# Editing a nanobody against a nuclear transport factor 2 family protein

The target is a nuclear transport factor 2 family protein from the Terrabacteria group.

Target sequence: MTKDEIQQRIRAIYQDILIDLKVECIDDYFATDYTQVTDHDKVDLAGFKAHLSKLKEVVEKLTVESFKDELVDERQRSVFLRYDVKVLKKDGSEGVVEVYAIFKFNEEGKLVSCRELTQESNRDVQGLGSIS

Starting nanobody, numbered sequentially along the chain: QVQLQESGGGLVQPGGSLRLSCAASGFTLEDSRMSWVRQAPGEGREWVSGISGRGGKTDYADSVKGRFTIARDNVKNTLYLLMDSLKSDDTAVYYCAKRWPFWSYILKNEYESWGQGTQVTVSS

Here is the predicted structure of the unmutated complex.
């Protein structure tokens, strides 16, 4: 994958999967052996699908204005992203989540792994991955 | 399918100790954020303690700090709550609960799965 192909693919994934929460599109973008580690928690593809379905039940809207940092490595087929997600829940509550994520693609152009750290942007957090 | 089974509850005198167990199946405990939650008669659910997936970072409600210890055995896929210096206020049904993975602050007070609970009664 070229740099432009990586950048185009990750933007399509974010629009369809993260923003539009189209659970039915996951198999188009994600490898069957996909794994994701967010903060301290690890899931496989089935776990990611379940999580996305739950977000769809609770979230009214997710917004990403821009990728504040974006670094691409063609040889590793990887992209690093840093961005804020604005969250509006169906109960009317709101929040902002800062995300640092590294994605890797396989030779077929599907996501095979993600490693990310997250935190709420609007309050002091003493550590990563709130337990409570 | 995710299943959680609590055990180890019972009747104990004030100042006593108990160890609760939660046998987990259908997922890898080491990869998951888990909690102990309790419910006293006529009250809502109260979060007691939690443990992160990898790294095993723990946290406790103020009401139990220094008295309770959350632990897990990744080989047996079992979560524990070690309860010392028990008080009558600790009387409740104790539940083992699996948290939703990512962005727990969006899904606060949301749990993916619960066990059936185990009764702890502290009385003289």
């Amino acid at each position: 994958m070229t740099k432009d192909e990586i950048q185009q693919r990750i933007r399509a994934i974010y629009q369809d999967i993260l923003i539009d929460l189209k659970v039915e599109c996951i198999d188009d973008y994600f490898a069957t052996d996909y794994t994701q580690v967010t903060d301290h928690d690890k899931v496989d593809l089935a776990g990611f699908k379940a999580h996305l379905s739950k977000l769809k039940e609770v979230v009214e809207k997710l917004t990403v204005e821009s990728f504040k940092d974006e670094l691409v490595d063609e040889r590793q087929r990887s992209v690093f992203l840093r961005y804020d997600v604005k969250v509006l829940k169906k109960d009317g509550s709101e929040g902002v989540v800062e995300v640092y994520a590294i994605f890797k693609f396989n030779e077929e152009g599907k996501l095979v792994s993600c490693r990310e750290l997250t935190q709420e942007s609007n309050r002091d957090v003493q550590g990563l991955g709130s337990i409570s | 399918q995710v299943q959680l089974q609590e055990s180890g509850g019972g009747l104990v005198q004030p100042g006593g100790s108990l160890r609760l167990s939660c046998a987990a199946s259908g997922f890898t405990l080491e990869d998951s954020r888990m909690s102990w939650v309790r419910q006293a008669p006529g009250e809502g659910r109260e979060w007691v303690s939690g443990i992160s997936g990898r790294g095993g970072k723990t946290d406790y409600a103020d009401s139990v700090k220094g008295r309770f210890t959350i632990a897990r055995d990744n080989v047996k896929n079992t979560l524990y709550l070690l309860m010392d210096s028990l008080k009558s206020d600790d009387t409740a049904v104790y539940y083992c609960a699996k948290r939703w993975p990512f962005w727990s602050y969006i899904l606060k007070n949301e749990y993916e799965s619960w066990g059936q609970g185990t009764q702890v009664t502290v009385s003289s």

All structures and binding outcomes here are computed predictions, not measurements.

## The target's C-terminal tail

The first variant makes the edit R99F in the starting design, which serves as the baseline until a variant outperforms it. The binder's Arg99, in CDR3, hydrogen-bonds to the backbone of target Ser132. In the prediction, R99F appears to have no effect on binding. Phe99 finds no lasting partner, and contacts with target Asp41 are reshuffled. The bond to the tail is probably dispensable, but with nothing gained, Arg99 stays.

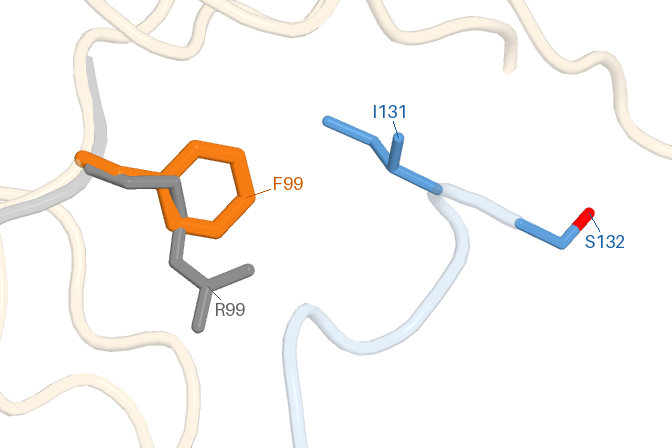
R99F, with the old side chain in gray, the new one in orange, and target Ile131 and Ser132 in blue. These views use one predicted model apiece and draw its polar contacts as dashes; the discussion ignores those that don't recur across predictions.

G50I adds a side chain in CDR2, where Gly50 only grazes target Ile131. If this edit is made, the binder is expected to bind equally well. Ile50 does rest against Ile131, but the extra hydrophobic contact seems to add little, and the edit is dropped.

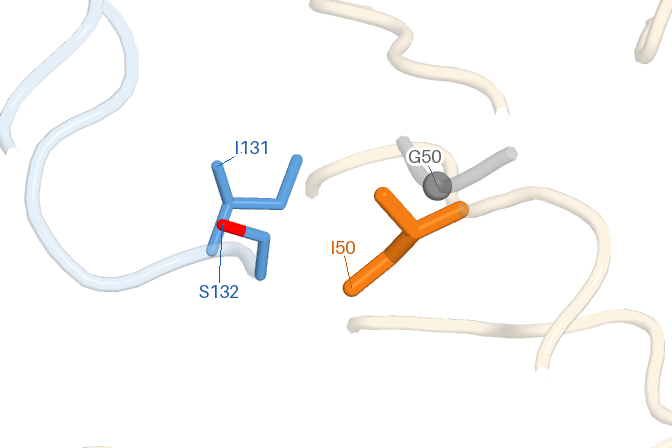
G50I beside target Ile131 and Ser132.

## CDR3 and the target's hydrophobic surface

W103F shrinks a CDR3 tryptophan that lies against target Leu18, Leu55, Leu62, Val85 and Thr118. By the model's reckoning, the variant is as good a binder as the baseline. Phe103 keeps Leu55 and reaches target Val97, suggesting that a smaller ring can serve this nonpolar patch. The baseline is unchanged.

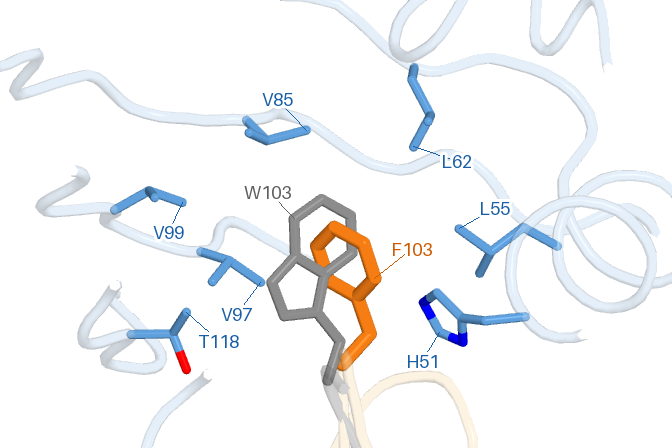
W103F among target Leu55, Leu62, Val85, Val97 and Thr118.

I106F alters a CDR3 residue that touches target Val87 and hydrogen-bonds through its backbone to target Lys89. The edit appears to leave predicted binding unchanged and is not kept. Phe106 preserves those contacts and adds target Gly95 and Val97, while binder Leu107 loses target Val58. The gains and the loss may offset each other.

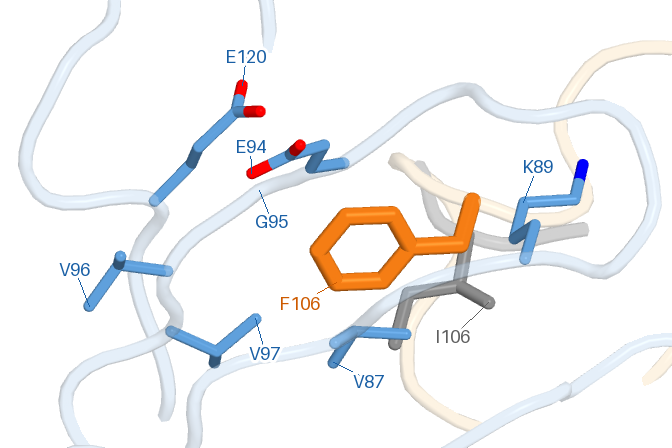
I106F near target Val87, Lys89, Gly95 and Val97.

S32F/R99L replaces both Ser32 in CDR1, which brushes target Asp41, and Arg99, with its bond to target Ser132. With these edits, the binder is predicted to bind worse, so both are discarded. The model cannot place this variant reliably, leaving no contacts to explain the decline or assign it to either edit.

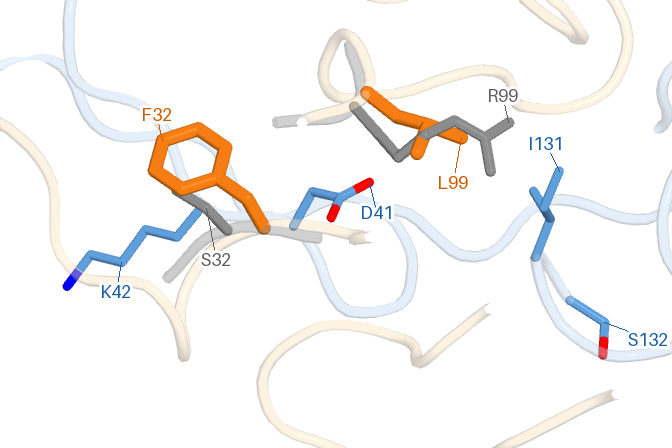
S32F/R99L with target Asp41, Lys42, Ile131 and Ser132.

F102Y adds a hydroxyl to a CDR3 ring that sits against target Gln36, Thr38, Val43 and His51. The model rates the variant level with the baseline, which stays. Tyr102 retains only Thr38 of those partners but forms a backbone hydrogen bond to target Asp41, perhaps compensating for the lost packing.

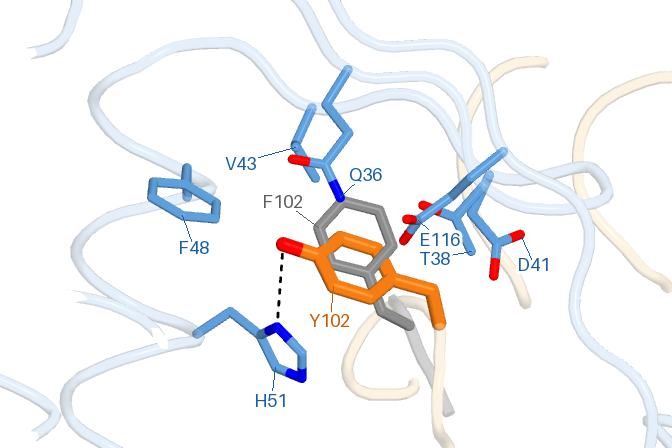
F102Y among target Gln36, Thr38, Asp41, Val43 and His51.

R99Y/F102Y repeats that edit and also replaces the arginine bonded to target Ser132. The pair appears to impair modelled binding and is set aside. No trustworthy binding geometry emerges, so contacts offer no explanation. Because F102Y alone is neutral, the cost probably comes from Tyr99 or from the combination.

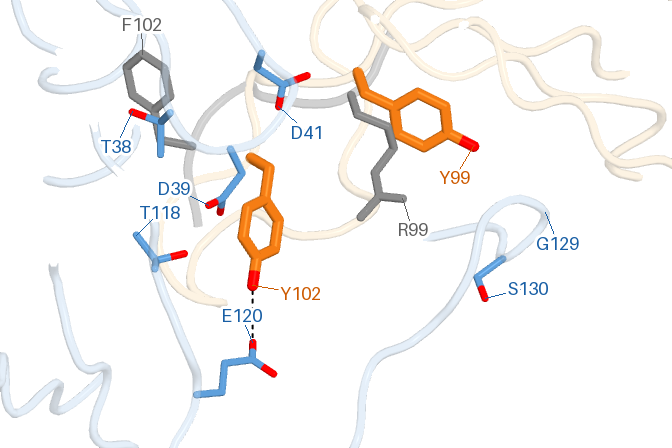
R99Y/F102Y with target Thr38, Asp39, Asp41, Gly129 and Ser130.

## Around the target's Asp41 and Glu120

S52R puts a long, positive side chain in CDR2, where Ser52 rests against target His40. If S52R is made, the binder is predicted to bind better. Arg52 forms a salt bridge with target Asp41, while binder Arg54 loses its backbone-to-backbone bond with His40. Pairing a charge with this acidic loop likely outweighs that loss, and S52R enters the baseline.

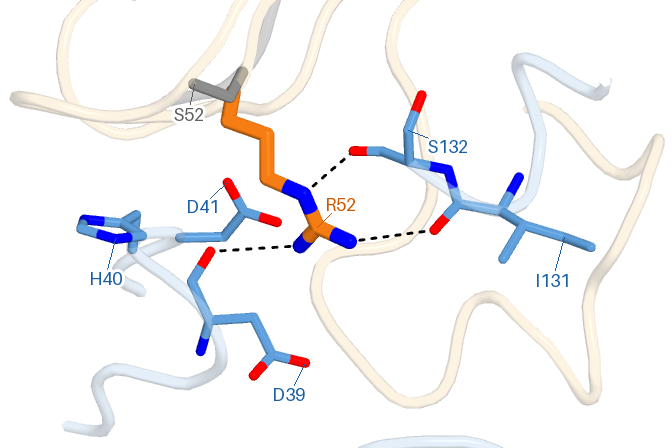
S52R beside target Asp39, His40 and Asp41.

K108R exchanges one positive residue for another in CDR3, where Lys108 contacts target Ser130. By the model's reckoning, this variant binds as well as the baseline. Arg108 makes a salt bridge with target Glu120 but also approaches target Arg123, so repulsion may cancel the attraction. Lys108 is retained.

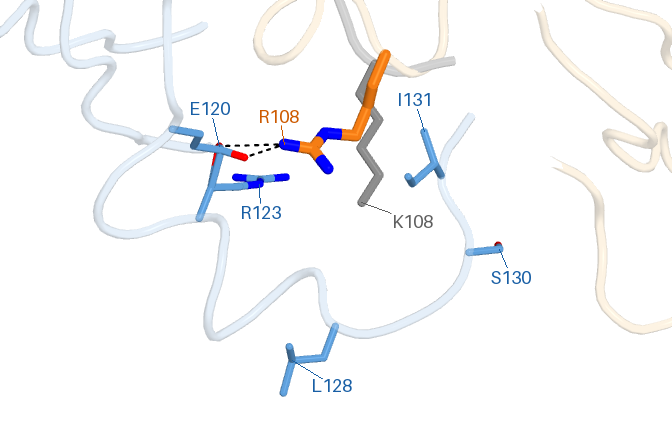
K108R near target Glu120, Arg123 and Ser130.

F102G removes the CDR3 ring that now lies against target Gln36, Thr38, Phe48 and His51. The edit appears to improve predicted binding. Gly102 hydrogen-bonds through its backbone to target Asp41, binder Trp103 gains target Val99, and binder Ile106 gains target Leu55. The neutral F102Y variant also makes the Asp41 and Leu55 contacts, so these alone are unlikely to explain the gain. Glycine's small size and flexibility may let the loop settle more comfortably. F102G is carried forward.

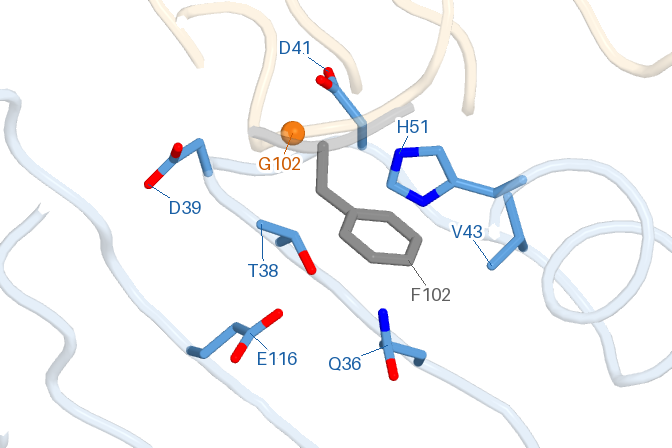
F102G among target Gln36, Thr38, Asp41 and His51.

Y105F takes the hydroxyl off Tyr105, a CDR3 residue leaning on target Glu120. With this edit, the binder is expected to bind equally well. Phe105 contacts target Val87 and Val97 instead, which suits a nonpolar ring but seems an even trade. Tyr105 stays.

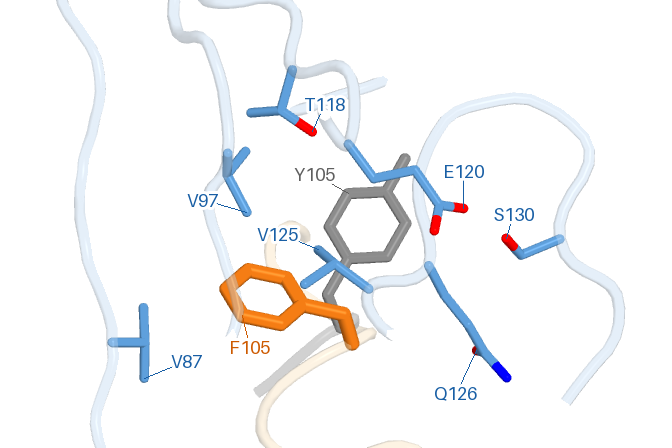
Y105F near target Val87, Val97 and Glu120.

## CDR2, CDR3 and the target's His40 loop

G55D/W103Y edits both loops. Gly55 in CDR2 scarcely reaches target His40, while Trp103 in CDR3 sits against target Val85, Val99 and Thr118. The model judges this variant a stronger binder than the baseline, and both edits are kept.

Asp55 still only skims His40. Tyr103, however, takes new partners: it contacts target Asp39, Gly129 and Ser130, hydrogen-bonding through its own backbone to Asp39 and through its side chain to the backbone of Gly129. Binder Arg33 bonds to the Asp39 backbone and takes over the salt bridge with target Asp41 from binder Arg52. This polar network plausibly suits the target's loops, although neither edit is tested alone and so neither can take the credit.

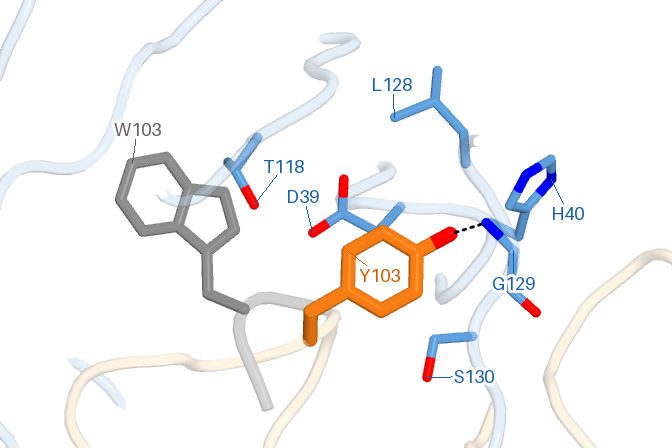
W103Y with target Asp39, Gly129 and Ser130, the old binder overlaid on the new pose.

G53R places a large side chain on Gly53 in CDR2, whose backbone hydrogen-bonds to target Asp41. In the prediction, G53R appears to impair binding severely. Arg53 gains a salt bridge with Asp41 and a bond to the backbone of target His40, but the whole binder shifts. Its Asp31 loses both packing and backbone pairing with target Lys42, and its Arg33 lets go of target Asp39. There is probably no room for arginine in the baseline arrangement, and Gly53 stays.

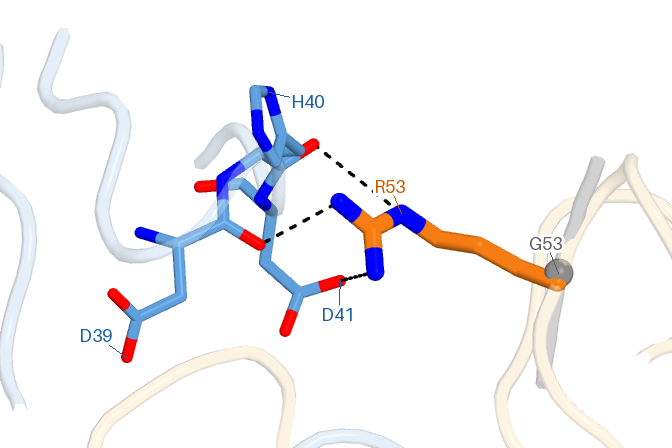
G53R with target Asp39, His40 and Asp41, the old binder overlaid on the new pose.

P101S/Y105H changes CDR3 at Pro101, which touches target Val43 and His51, and at Tyr105, which now lies along target Val97, Thr118, Gln119 and Glu120. If both edits are made, the binder is predicted to bind worse. His105 keeps those neighbors and adds hydrogen bonding to Thr118, while Ser101 touches target Asp41 and bonds through its backbone to His51. However, binder Gly102 and Tyr103 lose their backbone bonds to target Asp41 and Asp39. Proline may hold this stretch in shape, though the variant does not separate the edits. Neither is kept.

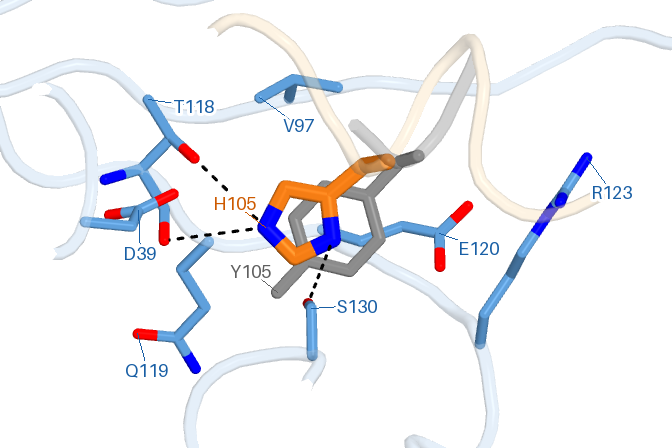
Y105H near target Val97, Thr118, Gln119 and Glu120.

R54G strips the side chain from Arg54 in CDR2, which in this baseline contacts target Lys42 and pairs backbone to backbone with target His40. By the model's reckoning, the variant is a stronger binder than the baseline, and the edit is adopted. Gly54 makes only glancing contact with His40, so new contacts do not explain the gain. Removing a positive charge beside Lys42, or freeing the CDR2 turn, may help.

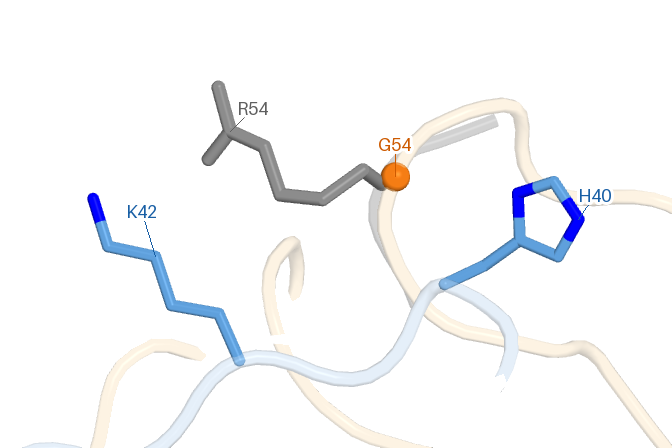
R54G beside target His40 and Lys42.

## The interface as a whole

The best design carries S52R/R54G/G55D/F102G/W103Y. It is predicted to bind far better than the starting nanobody, and its interface is modelled with confidence.

Final sequence: QVQLQESGGGLVQPGGSLRLSCAASGFTLEDSRMSWVRQAPGEGREWVSGIRGGDGKTDYADSVKGRFTIARDNVKNTLYLLMDSLKSDDTAVYYCAKRWPGYSYILKNEYESWGQGTQVTVSS

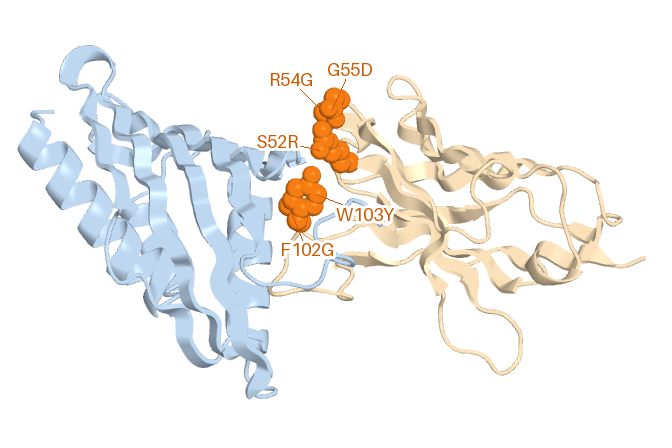
The final complex, with the target in pale blue, the binder in pale orange, and side chains that differ from the start as orange spheres.

The predictions favor a binder that grips the target's stretch from Asp39 to Lys42 with hydrogen bonds. The backbones of binder Asp31, Gly53, Gly102 and Tyr103 supply much of this grip. Among the side chains, Arg33 pairs with target Asp41, and Arg52 ends up bonded to target His40. Glycine is favored at binder positions 53, 54 and 102, and tyrosine at 103, tested together with Asp55, links this stretch to the target's tail.

Hydrophobic side chains complete the modelled interface. Binder Trp100, Pro101, Ile106 and Leu107 cover the target's helix from Ala50 to Val58 and nearby strands, with binder Glu110 pairing with target Lys54. Binder Trp47 rests on the tail, and either tyrosine or phenylalanine serves at position 105.

The predictions give no reward for extra hydrophobic bulk at binder positions 50 and 106, or for a salt bridge from 108 that comes with a nearby like charge. They disfavor the paired edits S32F/R99L, R99Y/F102Y and P101S/Y105H, and most strongly arginine at 53. Against this target, they favor protecting the backbone bonds around Asp41 over adding side-chain contacts that displace the binder.